This talk is about a small RNA-binding protein of the YhbY family, from archaea, and about a nanobody being redesigned to hold it. The target chain shown may be one domain of a longer protein.

The target's sequence: MSSVPDRVLKQAKSREFHPSVRIGKSGLTDTVIEEVVNQLKSRELVKVKMNKGLFEREQRSEVWSYIANETKSTLVLQRGNIGVLWRS

The starting nanobody's sequence: QVQLVESGGGSVQAGGSLRLSCAASGTISRFFAMGWFRQAPGKEREGVAALDMLRVKTYYADSVKGRFTVSLDNAKNTVYLQMNSLKPEDTALYYCAANDKISTDNLDPEDYQYWGQGTQVTVSA

Modelled complex:
Amino acid sequence: MSSVPDRVLKQAKSREFHPSVRIGKSGLTDTVIEEVVNQLKSRELVKVKMNKGLFEREQRSEVWSYIANETKSTLVLQRGNIGVLWRS
Amino acid sequence: QVQLVESGGGSVQAGGSLRLSCAASGTISRFFAMGWFRQAPGKEREGVAALDMLRVKTYYADSVKGRFTVSLDNAKNTVYLQMNSLKPEDTALYYCAANDKISTDNLDPEDYQYWGQGTQVTVSA
């Protein structure tokens, strides 16, 4: 967090940066975790979208932190049902 | 202030079936998992079955696999435990539990923060 470059933050906030992984009614499956890990092998940033209504607002930060830990990445943006993960 | 209320316990002959219910006082979408635990006299509380709502998976103790099924009715905020082919060894006080922290072992009672008062299941030979 304190080490996140401004260029990474700008990319993470870009309107042209679209989600490439979704968490749907099947939940946070091993397949979802593996997909994020695989994308992070070739991309510095991965944007993940949760379907609306999966989690309460107050639970979402814990879910994003869990995903970052499981994928060995850094959460650089959290905005509602959107999270951006960074491989430094 | 979430309350969990178990029902459906009772006495049954070996080979019989029971269905336990656990009604939550509020929406269960706030939980990451809900589970069933049991404690026989002189024994430690053990995990029986759990529904992980984050990972959308069910987990069962080896001793109940194939006989017990955990399920959810979201509209009623109620979790069920269908217990088939009951054995005297299944005799215990059964508890419903829920967690609002992500768990690495959904059958570990230490990972649960919300507990019901329990319902007794007695299986006679």

Residues are numbered sequentially along each chain, so nanobody numbers here are not a standard antibody scheme.

The site on the target combines one loop around S26 to T29, another at F55 and E56, and the helical residues D30, I33, Q59, E62, V63, Y66 and E70. It is a mixed surface: greasy and aromatic patches from L28, F55, V63 and Y66, bordered by the acids D30, E56, E62 and E70.

The starting nanobody meets it with three loops. In CDR1, S29 hydrogen-bonds to E56, the backbone of R30 bonds to Q59, and F32 rests on Q59 and V63. In CDR2, L54 pairs backbone to backbone with L28 and sits among L28, F55, V63 and Y66; R55 bonds to Y66, V56 touches S26, and K57 forms a salt bridge with D30. In CDR3, I102 covers E62, V63 and Y66, and its backbone bonds to E62.

Every structure and every binding outcome here is computed; nothing has been measured. Each candidate is compared with the parent sequence, meaning the best design so far.

## Candidate 1: L54->G with R55->S

Our calculations indicate that L54->G together with R55->S strongly disfavors complex formation with the target. In the parent sequence, L54 fills a greasy patch around the target's L28, F55, V63 and Y66, while R55 bonds to Y66. Glycine has no side chain to fill that patch, which probably hurts, but the model gives no reliable pose for the variant, and the two replacements can't be separated. The parent sequence stays as it is.

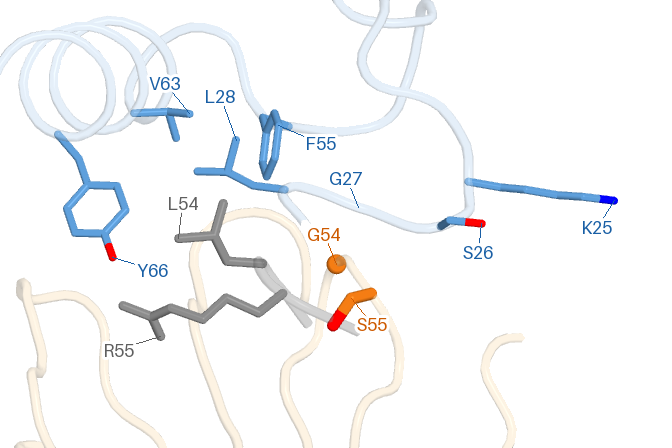
L54->G and R55->S near the target's L28, F55, V63 and Y66, laid onto the earlier pose, with old side chains gray, new ones orange and target residues blue. Here and below, any dashes link polar atoms that lie close in one sampled model; a bond that most other predictions lack is treated as absent in the text.

## Candidate 2: M53->L with N106->L

With the parent sequence as reference, the predicted affinity following M53->L in CDR2 and N106->L in CDR3 increases greatly. Neither position steadily touches the target, before or after. The changes appear next door: R55 now bonds to the backbone of L28, rests on L28 and forms a salt bridge with D30. In exchange, L54 loses V63 and V56 loses S26. The new leucines may act indirectly, by favoring a different loop arrangement, but the contacts don't say which one matters. Both are carried forward into the new parent sequence.

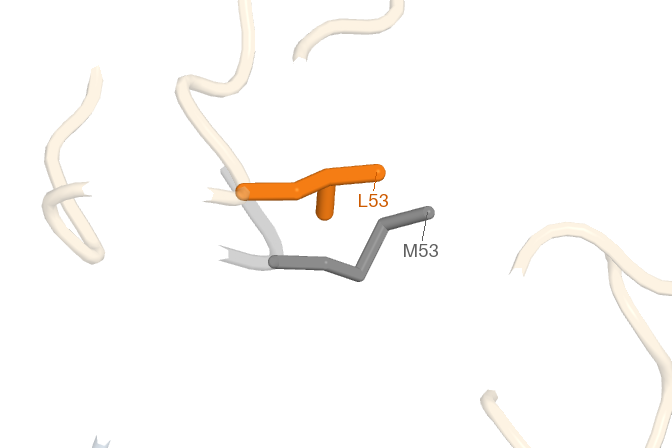
M53->L in CDR2, with no target residue close enough to be drawn.

## Candidate 3: F32->L with L54->A

It is F32->L with L54->A whose predicted consequences are reported here: binding worsens by a large margin. In the parent, F32 lies on the target's Q59 and V63, and L54 on L28, F55 and Y66. Both replacements shrink a greasy side chain, so lost hydrophobic cover is a likely reason. No trustworthy pose emerges to show what remains, and the pair is dropped.

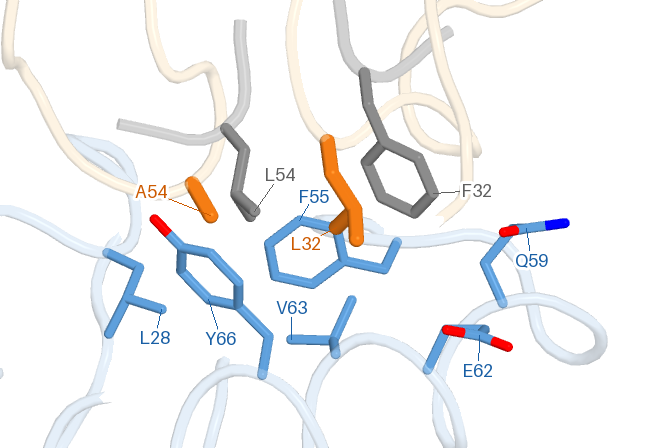
F32->L and L54->A beside the target's L28, F55, Q59, V63 and Y66.

## Candidate 4: L54->A with E110->S

In the variant carrying L54->A and E110->S, the predicted interaction with the target is greatly weakened. E110, in CDR3, has no steady contact to lose. L54 does: it covers L28, F55 and Y66, and alanine offers much less surface to do so. That makes position 54 the likelier culprit, though the model settles on no dependable pose and E110->S isn't tested alone. Neither replacement is kept.

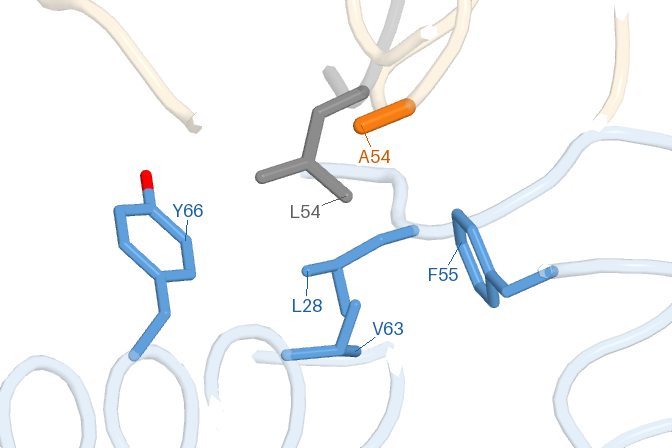
L54->A beside the target's L28, F55, V63 and Y66.

## Candidate 5: R30->K with F32->L

Our calculations indicate that R30->K with F32->L strongly disfavors complex formation with the target. R30 bonds to Q59 through its backbone, which a new side chain doesn't remove directly, and lysine keeps the positive charge. F32 reaches Q59 and V63 with its ring, and leucine is smaller and not aromatic. That loss may matter more, but the pose is too uncertain to settle it. The parent sequence is unchanged.

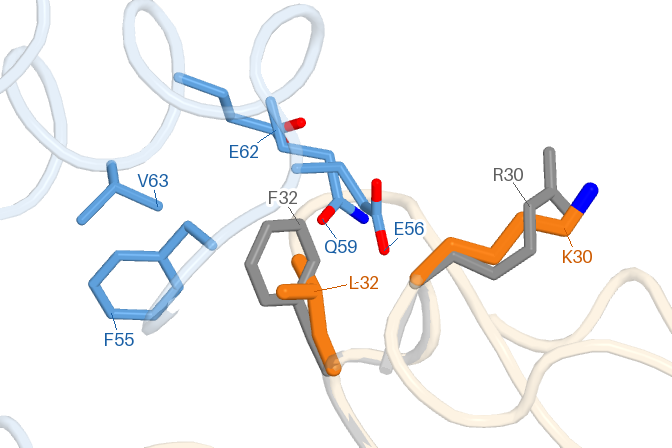
R30->K and F32->L near the target's F55, E56, Q59 and V63, laid onto the earlier pose.

## Candidate 6: M34->L with L54->A

With the parent sequence as reference, the predicted affinity following M34->L and L54->A decreases greatly. This time the contacts can be read. M34 touches nothing on the target, before or after. A54 keeps its backbone pairing with L28 but loses its packing on L28, F55 and Y66. Nearby, R55 gives up its bond to the L28 backbone and its salt bridges with D30 and E70. S29 gains a backbone bond to Q59, and F32 gains contact with F55 and E62, yet the prediction suggests these don't compensate. The parent sequence stands.

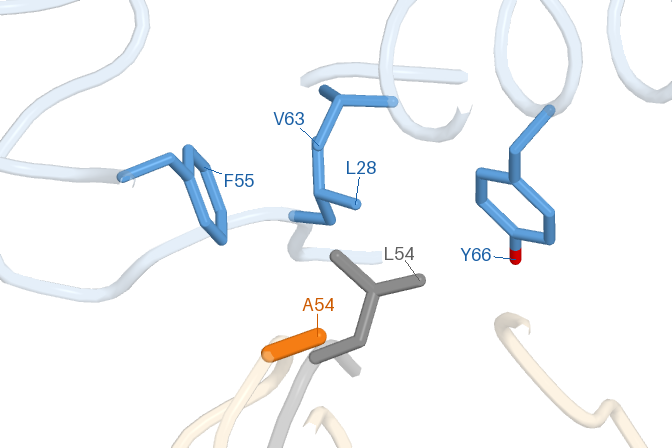
L54->A beside the target's L28, F55, V63 and Y66.

## Candidate 7: R30->Y with R55->T

It is R30->Y with R55->T whose predicted consequences are reported here: binding worsens markedly. In the parent, the side chain of R55 bonds to Y66 and to the backbone of L28, and forms salt bridges with D30 and E70. Threonine is short and uncharged, so it cannot form those salt bridges. R30->Y may also contribute; with no clear pose, the shares stay unknown. Both replacements are set aside.

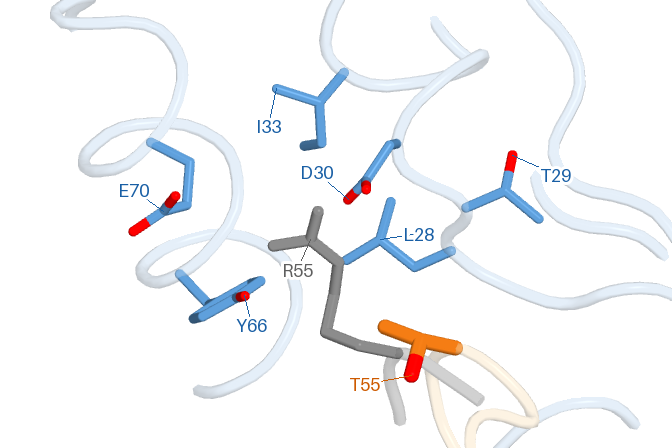
R55->T near the target's L28, D30, Y66 and E70.

## Candidate 8: R30->Y with F32->T

In the variant with R30->Y and F32->T, the predicted interaction with the target is severely weakened. F32 covers Q59 and V63, and threonine is smaller, more polar and has no ring, a poor match for V63. Tyrosine at 30 adds an aromatic ring nearby, but the model can't place either new residue with confidence. The parent sequence remains.

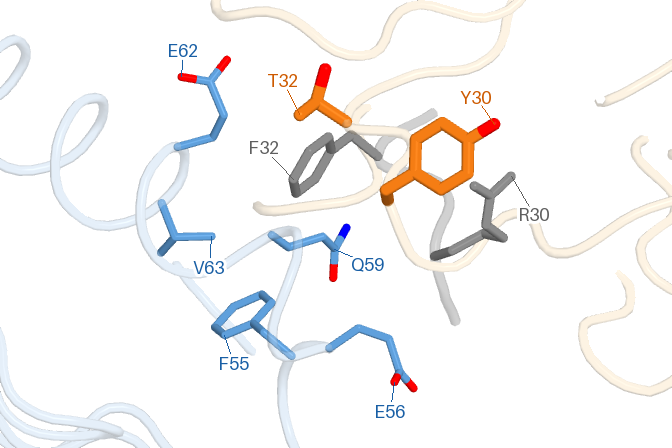
R30->Y and F32->T near the target's F55, E56, Q59 and V63.

## Candidate 9: R30->S with F32->L

Our calculations indicate that R30->S with F32->L strongly disfavors complex formation with the target. Serine removes the positive charge at 30, beside a site that includes the acid E56, and leucine removes the ring at 32 that lies on Q59 and V63. Either loss could contribute. The modelled pose is too unsure to divide the blame, and neither replacement goes forward.

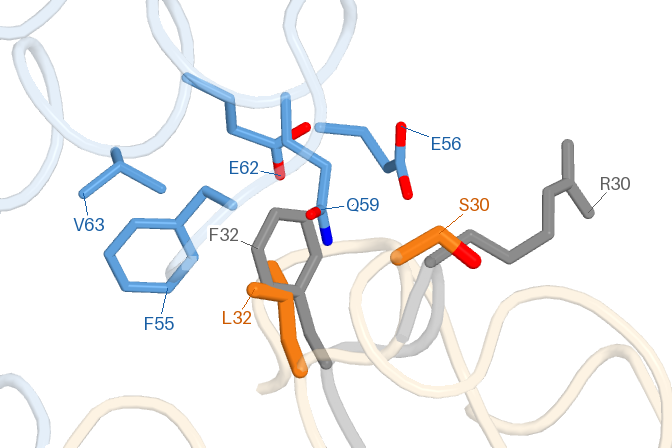
R30->S and F32->L near the target's F55, E56, Q59 and V63.

## Candidate 10: F31->L with R55->I

With the parent sequence as reference, the predicted affinity following F31->L and R55->I decreases greatly. F31 makes only slight contact with Q59. R55 is much busier, engaging L28, D30, Y66 and E70. Isoleucine can be greasy near L28 but cannot answer the charges of D30 and E70, a plausible reason for the drop. No firm pose confirms it, and the parent sequence is retained.

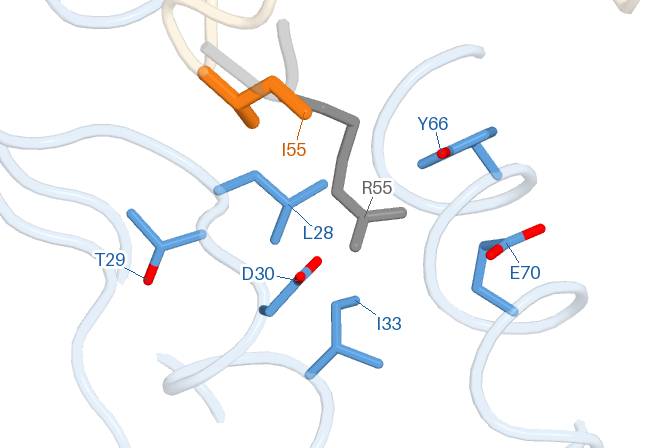
R55->I near the target's L28, D30, Y66 and E70, laid onto the earlier pose.

## Candidate 11: S29->D with L54->F

It is S29->D with L54->F whose predicted consequences are reported here: binding worsens substantially. S29 hydrogen-bonds to the target's E56; aspartate would put a negative charge close to another, and repulsion is a reasonable suspicion. L54->F stays greasy but is bulkier where leucine meets L28, F55 and Y66. The pose is unreliable and the replacements arrive together, so neither can be blamed alone. Both are left out.

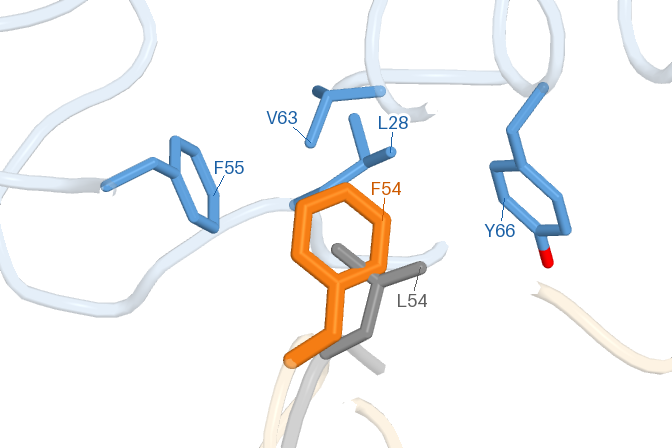
L54->F beside the target's L28, F55, V63 and Y66.

## Candidate 12: E110->S with D111->N

In the variant carrying E110->S and D111->N, both in CDR3, the predicted interaction with the target is strengthened, a clear gain. Neither residue steadily touches the target, before or after. Elsewhere, F32 picks up contact with F55, and I102 with V63. The pair removes two negative charges from a binder facing several acids, which may ease repulsion, but the contacts don't prove that or separate the two. Both join the parent sequence.

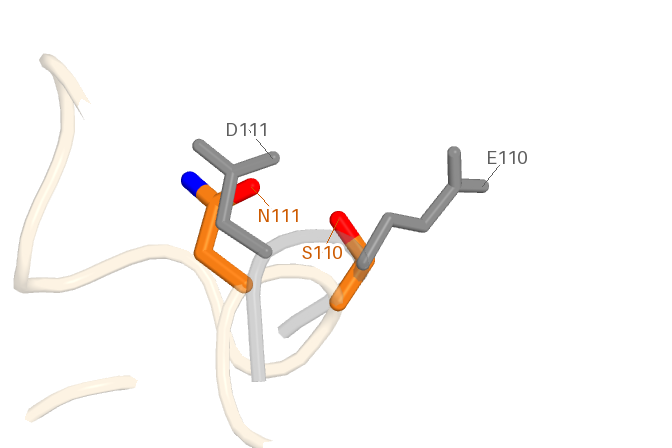
E110->S and D111->N in CDR3, with no target residue close enough to be drawn.

## Candidate 13: R30->K with F32->L

Our calculations indicate that R30->K with F32->L, now placed in the newer parent, strongly disfavors complex formation with the target. Here the pose is readable. K30 keeps the backbone bond to Q59. L32 still rests on F55 and Q59 but loses V63. The smaller, ring-free side chain may therefore cover the site less well, though one lost contact hardly explains so large a drop. The parent sequence holds its place.

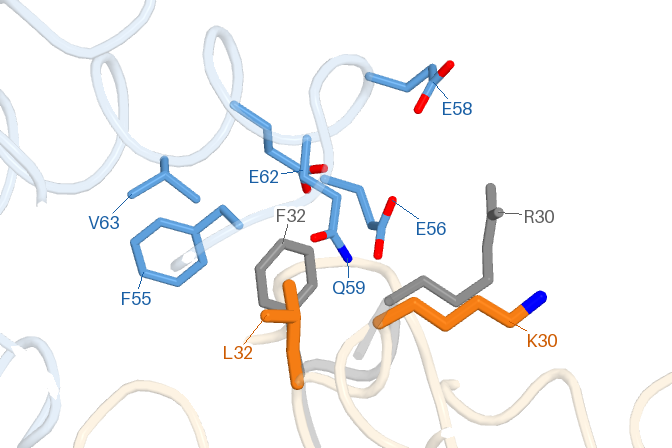
R30->K and F32->L near the target's F55, E56, Q59 and V63.

## Candidate 14: R30->Y with F32->I

With the parent sequence as reference, the predicted affinity following R30->Y and F32->I decreases greatly. Isoleucine is greasy, like phenylalanine, but lacks the ring that lies against F55, Q59 and V63. That suggests greasiness alone may not be enough at 32, although R30->Y clouds the reading and no confident contacts can be drawn. The pair is discarded.

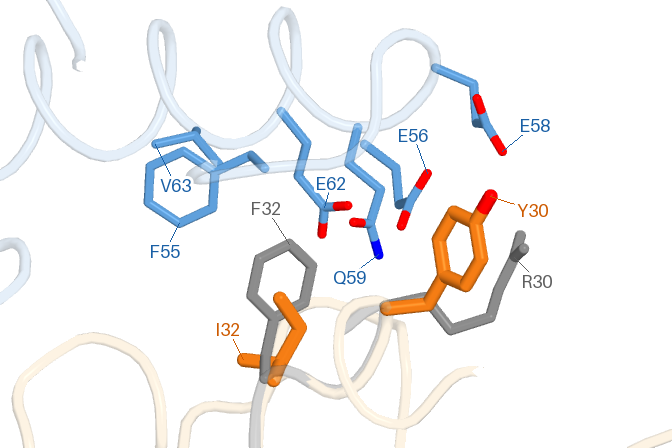
R30->Y and F32->I near the target's F55, E56, Q59 and V63, laid onto the earlier pose.

## Candidate 15: F32->L with L54->A

It is F32->L with L54->A, tried on the newer parent, whose predicted consequences are reported here: binding worsens heavily. F32 covers F55, Q59 and V63, while L54 covers L28, F55 and Y66, so both replacements trim greasy surface facing F55. That shared loss is a likely factor, but the model offers no dependable pose. The parent sequence carries on without them.

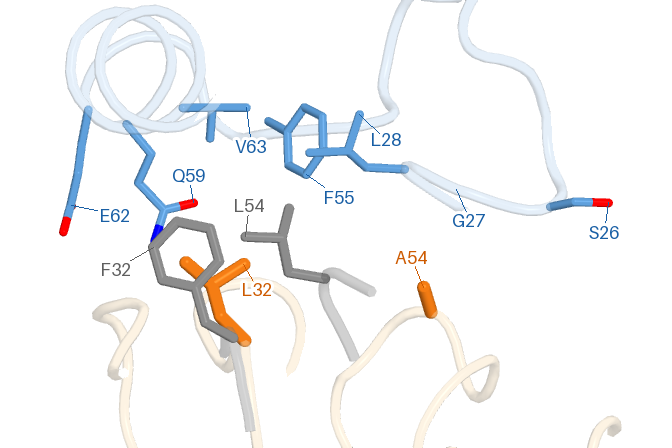
F32->L and L54->A near the target's L28, F55, Q59 and V63, laid onto the earlier pose.

## Candidate 16: F32->L with M34->L

In the variant with F32->L and M34->L, the predicted interaction with the target is greatly weakened. M34 has no steady contact in the parent, whereas F32 lies on F55, Q59 and V63. Losing the ring at 32 is the more direct explanation, but M34->L could disturb the loop from within, and the pose is too uncertain to tell. Neither replacement is adopted.

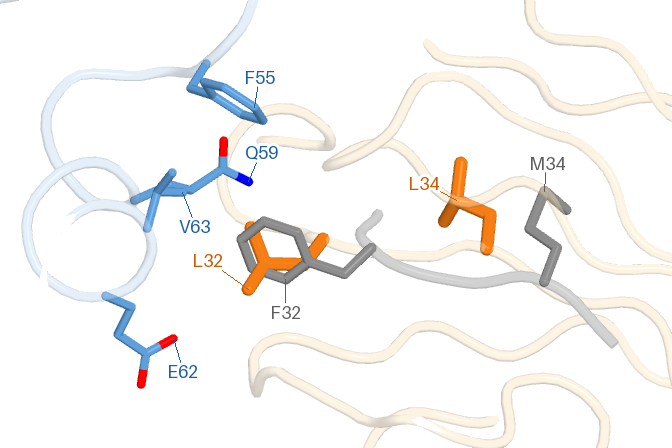
F32->L and M34->L near the target's F55, Q59 and V63.

## What this target wants

The best design overall is the parent sequence from candidate 12, carrying M53->L, N106->L, E110->S and D111->N. It is predicted to bind far better than the starting nanobody, with moderate confidence in the modelled interface.

The final nanobody's sequence: QVQLVESGGGSVQAGGSLRLSCAASGTISRFFAMGWFRQAPGKEREGVAALDLLRVKTYYADSVKGRFTVSLDNAKNTVYLQMNSLKPEDTALYYCAANDKISTDLLDPSNYQYWGQGTQVTVSA

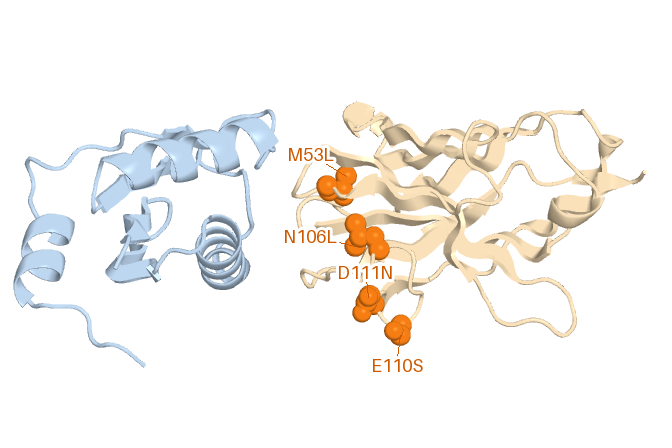
The whole final complex, with the target in pale blue, the binder in pale orange and the side chains that differ from the start as orange spheres.

The predictions favor a large aromatic side chain at 32, set against F55, Q59 and V63. Leucine, isoleucine and threonine all accompany large losses there, though always beside a second replacement. They also favor leucine at 54, over L28, F55 and Y66: glycine, alanine and phenylalanine all fare badly, again never alone.

At 55, they favor arginine, long and positively charged, reaching D30 and E70 as well as L28 and Y66. Serine, threonine and isoleucine each come with a heavy loss, and each lacks that charge. K57, never varied, also pairs with D30.

At 30, the contact comes from the backbone, and every replacement tried travels with a change at 32 or 55, so the side chain's own role stays open. S29 bonds to E56, and an added negative charge there looks risky. I102, untested, covers E62, V63 and Y66.

Finally, the predicted gains come from positions that never steadily touch the target: 53, 106, 110 and 111. The predictions favor keeping the contact residues and looking for improvement around them, while avoiding smaller side chains at 32 and 54 and the loss of charge at 55.